Side-chain preferences of a minibinder against D-beta-hydroxybutyrate dehydrogenase

An arginine at the start of a beta strand marks the site considered here on D-beta-hydroxybutyrate dehydrogenase from Pseudomonadota. It hydrogen-bonds to the backbone of a 79-residue minibinder where a helix gives way to a loop. Nothing was measured experimentally; all structures and binding outcomes are model predictions.

Target sequence: MTSLNGKTALVTGSTSGIGLGIAQVLAQAGANIVLNGFGDSDAALAAIRAIGTEVINHAADMRNSKEIEAMFAVVHERFGALDVLVNNAGIQHVSPIETFDAQKWDDIIAINLSSGFHTTRLALPGMRTRNWGRIINIASVHGLVGSAGKSAYVAAKHGLVQHPVNRLNN

Starting binder: DDEDELLDKLFDEKIEQEGDKVTLIIKPKKKPKGGIYTKEEKAKIIKKIPKTILKHLLQDNIREIEIYFINQKPLQPLI

Predicted starting complex, target first:
Amino acid sequence: MTSLNGKTALVTGSTSGIGLGIAQVLAQAGANIVLNGFGDSDAALAAIRAIGTEVINHAADMRNSKEIEAMFAVVHERFGALDVLVNNAGIQHVSPIETFDAQKWDDIIAINLSSGFHTTRLALPGMRTRNWGRIINIASVHGLVGSAGKSAYVAAKHGLVQHPVNRLNN
Amino acid sequence: DDEDELLDKLFDEKIEQEGDKVTLIIKPKKKPKGGIYTKEEKAKIIKKIPKTILKHLLQDNIREIEIYFINQKPLQPLI
Repeated sequence: MTSLNGKTALVTGSTSGIGLGIAQVLAQAGANIVLNGFGDSDAALAAIRAIGTEVINHAADMRNSKEIEAMFAVVHERFGALDVLVNNAGIQHVSPIETFDAQKWDDIIAINLSSGFHTTRLALPGMRTRNWGRIINIASVHGLVGSAGKSAYVAAKHGLVQHPVNRLNN
Repeated sequence: DDEDELLDKLFDEKIEQEGDKVTLIIKPKKKPKGGIYTKEEKAKIIKKIPKTILKHLLQDNIREIEIYFINQKPLQPLI
């Protein structure tokens, strides 16, 4: 295929940086866009609107599975279904493991690993019904090497690399 | 084209297939330039990642893409 016309894409963590860049390229190919992020999304929304496809932002906290479910309900109501899922959201915190803030550890696992499971499980039924879907998981080079004593970020991204969360055939 | 050849020099692509699922894994060939990127290198990486994703997701036989990019900063060792 040569375009994404009529398709809808969600990019998590996409109000700035690489996530916004991905959303812009998908919009340029014809996709309607669901941005995800906290705070002021006006510049990100304007950038996608200037391309000419539809765009919304949803501020779902990727640590919270109920908020992820609410985001998918909005996507289904507004666009019918989700065709392209980009799991890009992530955070980082560096500390020795023996003094690592336990809440920060849980946040990294929830955002960098568990959120992709929740978005994938919510996206797959519609993709299977339409027999079309794309799931893109953004990971870093450190997820490939692992490292003793490194942050929860490396551990979470390593898990994503070794066991892709939910396949379209599941 | 020269840009396509440059992308090939920076990344390895691996295709894994299980039945009807095709997984494309894109990895850096090796650590670029000692693990720290200049401002210019980060800008090039940011521009290339989205276009690389689009190129591959438009292929008819790919359903899941796992992408391993060095982001704007080396994730680690975090200093």

The binder's second helix lays I49, P50, I53 and L54 against a target helix bearing I18, I22, V25 and A29. Binder L57 and L58 meet the target's N-terminus near that arginine, R134, and the binder's third strand pairs with the target strand from I135 to A139. Each candidate is made from, and compared with, the template, meaning the best design so far.

The first candidate, I65N with F69M, underperforms the template in silico. Both original residues pair with the target strand, but in an altered pose N65 only grazes target N131 and M69 rests on I135. A polar amide may suit the nonpolar surface at target I136 poorly, although the mutations cannot be judged separately.

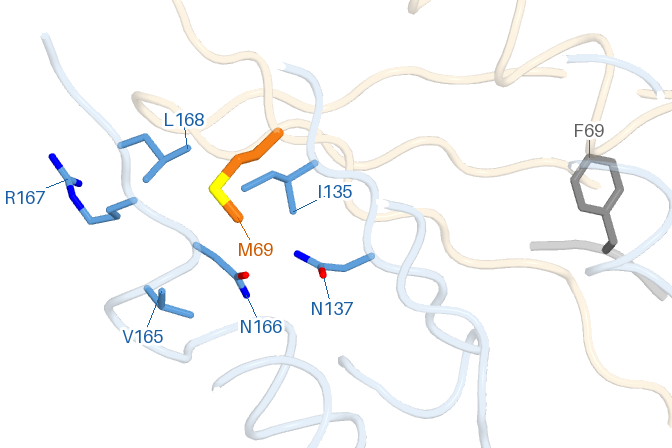
F69M near target I135, N137 and V165, with the old binder overlaid on the new pose (old side chain gray, new orange, target residues blue). Here and below, any dashes link polar atoms that lie close in one sampled model; a bond that most other predictions lack is treated as absent in the text.

With I53W and L78Y, predicted affinity falls. W53 keeps target I22 but trades I136 for L26, while Y78 reaches target M62 from a previously unengaged position. Neighbouring helix contacts with target I18, G21 and V25 disappear, suggesting that the bulky indole displaces the binder helix.

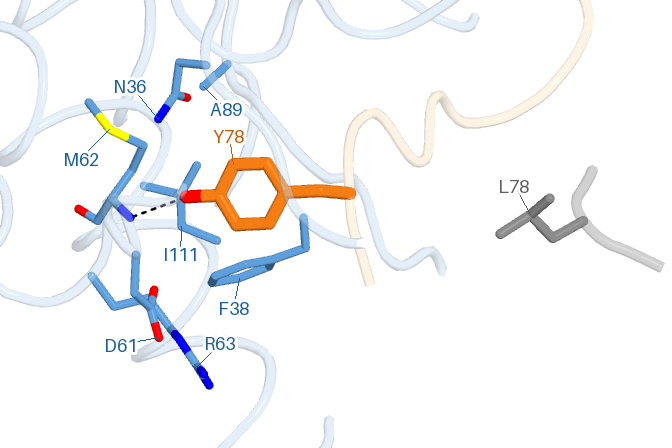
L78Y near target F38, M62 and A89, with the old binder overlaid on the new pose.

Combining L58P with E66A also lowers predicted affinity. L58 lies along target M1 to L4 and hydrogen-bonds to the M1 backbone, whereas P58 turns to R134. Position 66 remains marginal to the interface. Proline lacks an amide hydrogen and may distort the end of the helix.

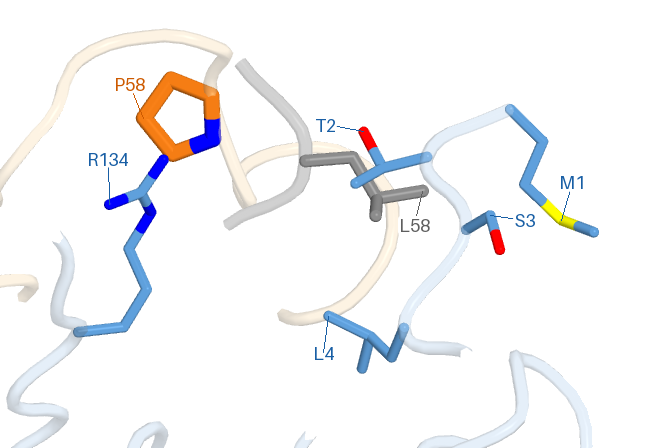
L58P beside target M1 to L4 and R134.

The I62E and I65F candidate underperforms by a wide margin in silico. In the template, the I62 backbone bonds to target R134 and I65 sits against I136. The variant cannot be placed reliably, so crowding of the paired strands by phenylalanine is only a conjecture.

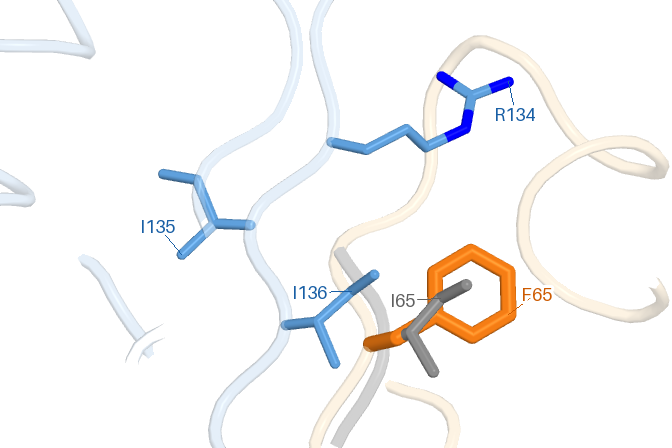
I65F with target R134, I135 and I136.

Predicted affinity falls steeply with L58E and I62Q. Q62 preserves the backbone bond to target R134, but E58 retains only T2 of the target's N-terminal stretch, and binder L57 and D60 lose hydrogen bonds. A carboxylate is probably a poor substitute for leucine beside the nonpolar target residues M1 and L4.

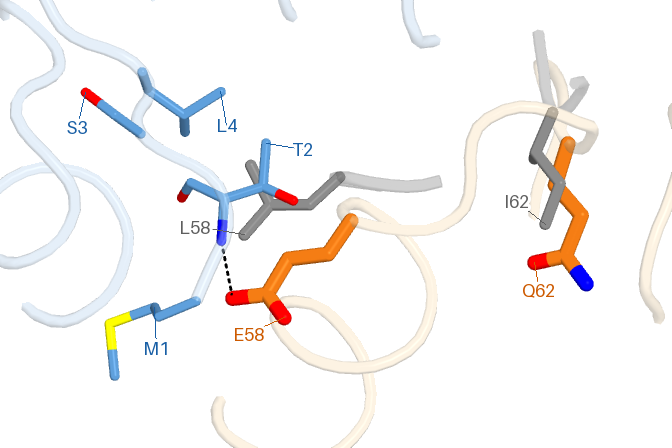
L58E and I62Q with target M1 to L4.

I65V with F69Y leaves predicted affinity about level, and the template is retained. Valine, beta-branched like isoleucine, preserves both the strand pairing and the contact with target I136. Y69 adds contact with target I18 and a backbone bond to V141, without evident net benefit.

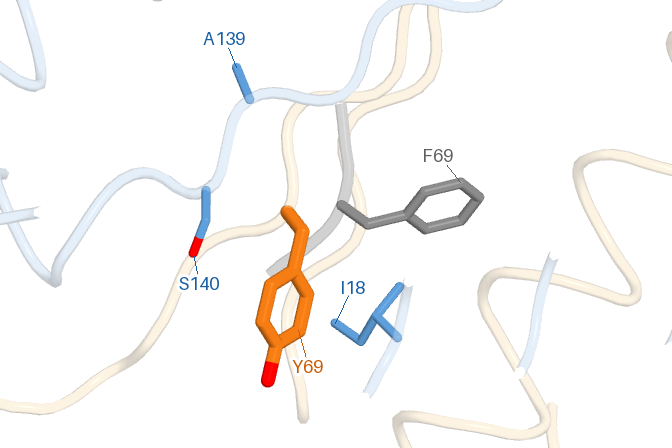
F69Y beside target I18, A139 and S140.

Introducing I53Y and E64M brings a large fall in predicted affinity. The mutations replace an isoleucine lodged between target I22 and I136 and a glutamate that hydrogen-bonds to N137. Tyrosine may fit that space badly, but no dependable pose is available to confirm this.

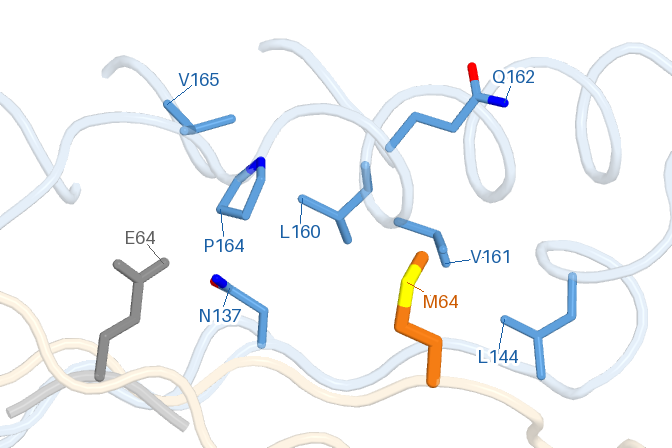
E64M near target N137, V161 and V165, with the variant overlaid on the template's pose.

The pairing of I53Q and R63E likewise underperforms heavily in silico, and its placement is uncertain. Glutamine puts a polar group at a hydrophobic position, while glutamate reverses the charge of a residue that contacts target L168 and N169. Either change could be responsible.

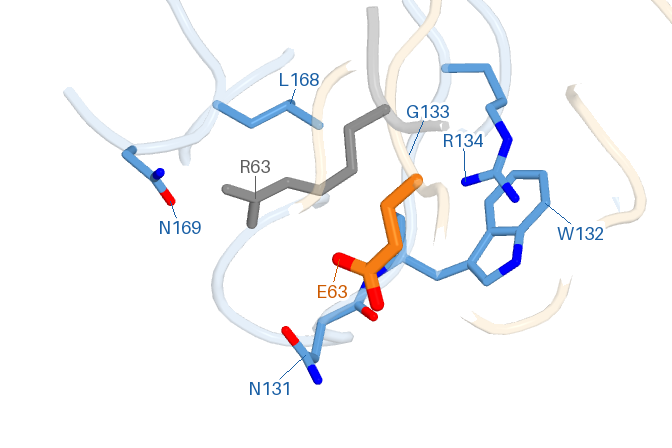
R63E near target R134, L168 and N169, with the variant overlaid on the template's pose.

With L54I and Y68K, predicted affinity rises sharply, and this candidate becomes the template. I54 keeps target A29 but releases V25. K68 leaves target A139 and V161 for V141, close to the like-charged target K157. These local changes hardly explain the gain. It may instead come from the shifted pose, in which binder N71 extends the strand pairing to target V141, Q72 bonds to S140 and I46 reaches G17.

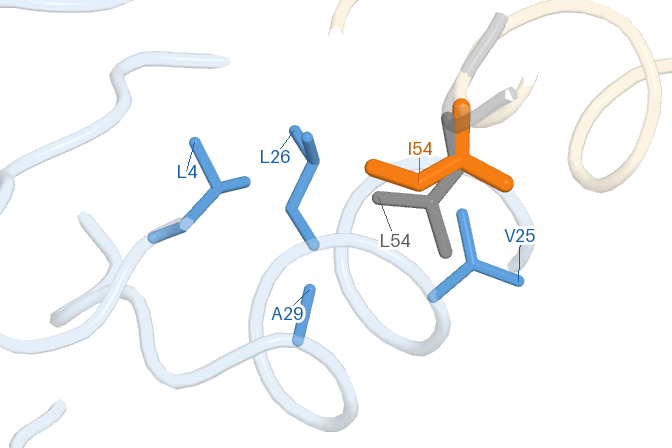
L54I among target L4, V25, L26 and A29.

Against the new template, P50V with D60E underperforms markedly in silico. P50 touches target G21, I22 and V25, whereas V50 keeps only V25, and binder I46, I49 and I54 also lose helix contacts. Residue 60 merely brushes target R134 in either form. Valine's branched side chain may hold the helices apart.

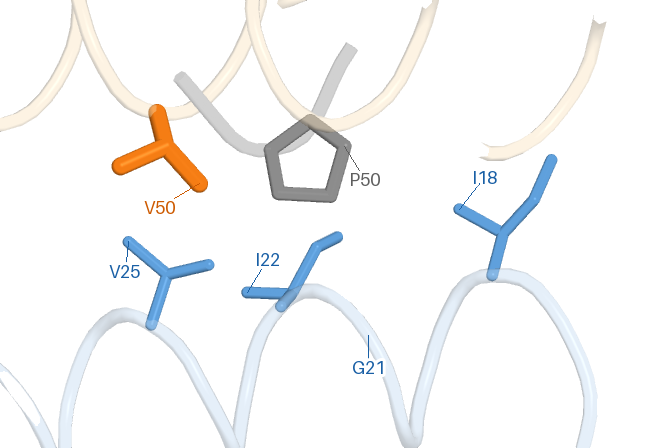
P50V facing target I18, G21, I22 and V25.

F69H and I79L together lower predicted affinity. F69 lies against target I18 and I138 and pairs with A139 and V141, while H69 touches only S140. L79 gives up the contact I79 makes with target F38. The more polar imidazole may anchor this end of the strand less well, consistent with the hydrogen bonds lost at binder N71 and Q72.

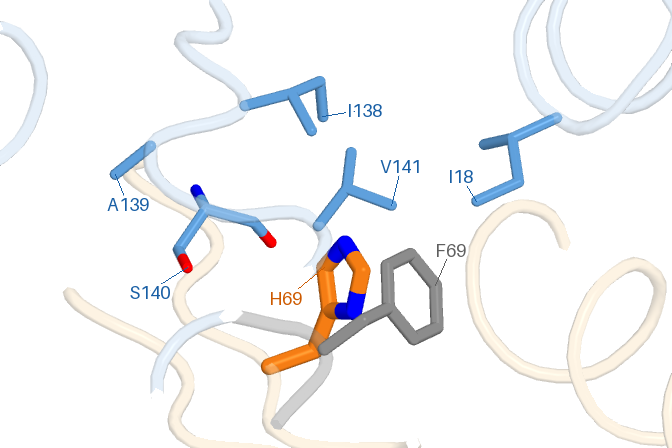
F69H with target I18 and I138 to V141.

For I65L with K68E, the fall in predicted affinity is large, and no reliable pose emerges. Glutamate might be expected to suit nearby target K157 better than lysine, yet the pair shows no such benefit. Losing beta-branching at position 65, against target I136, is one possible cause.

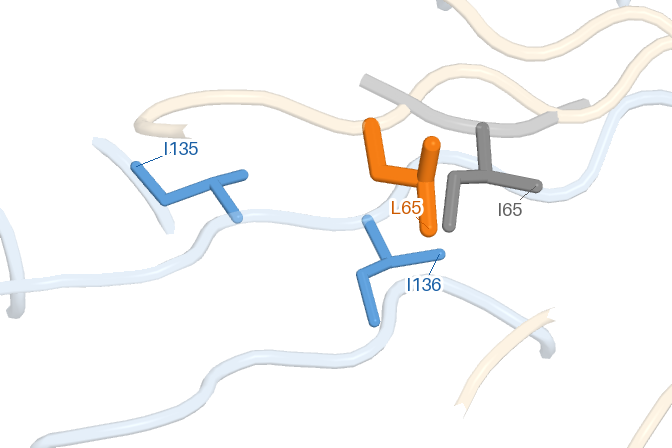
I65L beside target I135 and I136.

The candidate carrying P50L and Q76H underperforms in silico. L50 meets the same target residues as proline, and H76 exchanges glancing contacts for one with target S147. However, binder I46 loses target G17 and F69 loses I18, perhaps because the binder moves to accommodate leucine.

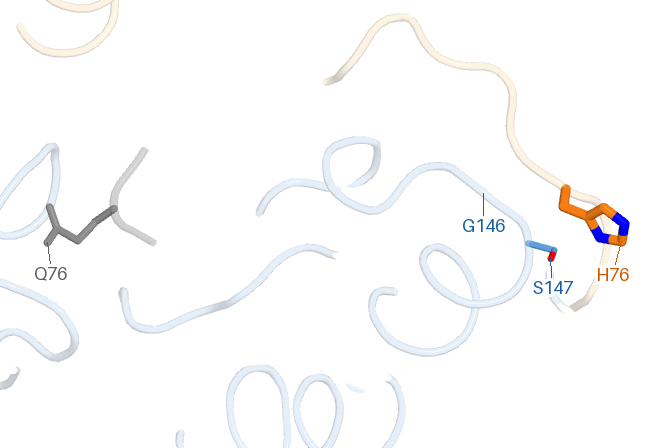
Q76H near target G146 and S147, with the old binder overlaid on the new pose.

P50A with I53V outperforms the template in silico, and both mutations are carried forward. A50 retains target I22 and V25, and V53 retains I22 and I136. Binder I54 now reaches V25, and L58 and D60 recover their bonds to target M1, although R63 and E64 lose theirs to N169 and N137. Compact side chains, together with alanine's helical preference, plausibly let the helix seat better.

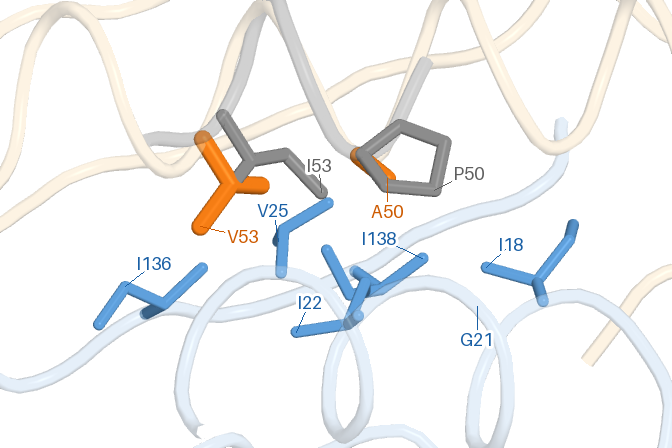
P50A and I53V with target I22, V25 and I136.

Predicted affinity is essentially unchanged by I67L and L78A, so the template stands. L67 maintains backbone pairing with target N137 and A139 while losing contact with I138, and the previously unengaged position 78 only skims target V94 and S95. Preserved pairing may explain the tolerance.

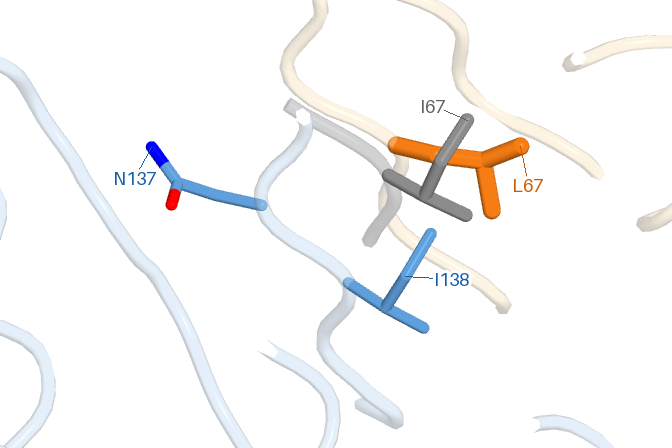
I67L beside target N137 and I138.

With E66Q and I67E, predicted affinity falls sharply. In the template, E66 rests on target V161 and I67 on I138, but the variant has no trustworthy pose for comparison. The cost of burying a charge against I138 is a plausible, unconfirmed explanation.

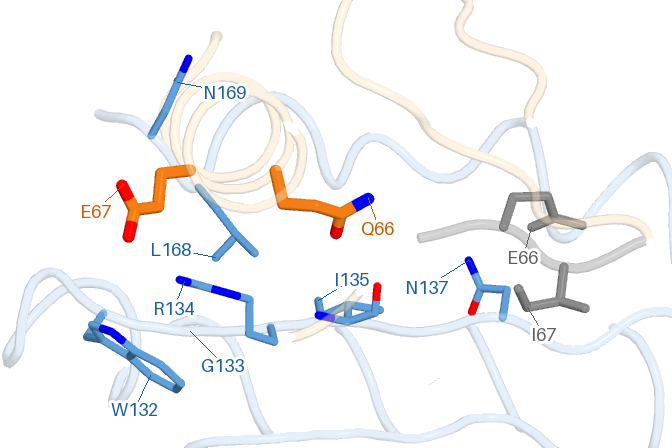
E66Q and I67E with target R134, I135 and N137, the variant overlaid on the template's pose.

The best design overall carries P50A, I53V, L54I and Y68K. It far outperforms the starting binder in silico, and its interface is predicted with confidence.

Final binder: DDEDELLDKLFDEKIEQEGDKVTLIIKPKKKPKGGIYTKEEKAKIIKKIAKTVIKHLLQDNIREIEIKFINQKPLQPLI

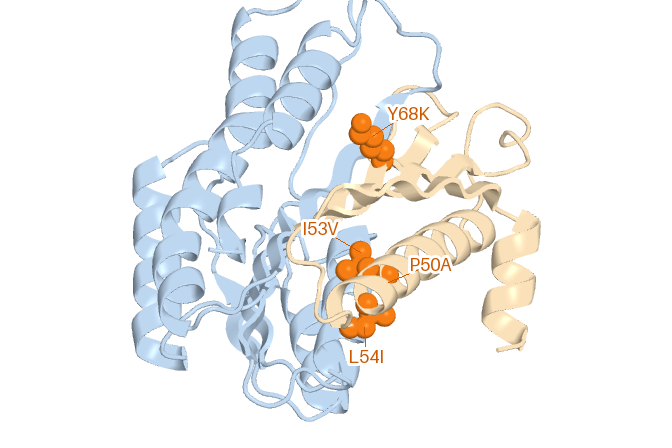
The final complex, with the target pale blue, the binder pale orange and the side chains changed by P50A, I53V, L54I and Y68K as orange spheres.

The predictions favor a binder that pairs its backbone with the target from I135 to G143, offers backbone hydrogen bonds to R134, and covers the adjacent target helix with aliphatic side chains. On the binder helix, this means isoleucines at 46, 49 and 54, compact alanine and valine at 50 and 53, and leucines at 57 and 58 against the target's N-terminus. On the binder strand, they favor isoleucine or valine at 65, isoleucine or leucine at 67, and phenylalanine or tyrosine at 69, with lysine at 68 favored in the company of I54.

Because the mutations come in pairs, preferences at single positions remain inferences. With that limit, the predictions argue against valine or leucine at binder position 50, aromatic or polar residues at 53, proline or glutamate at 58, asparagine, leucine or phenylalanine at 65, glutamate at 67, and histidine or methionine at 69.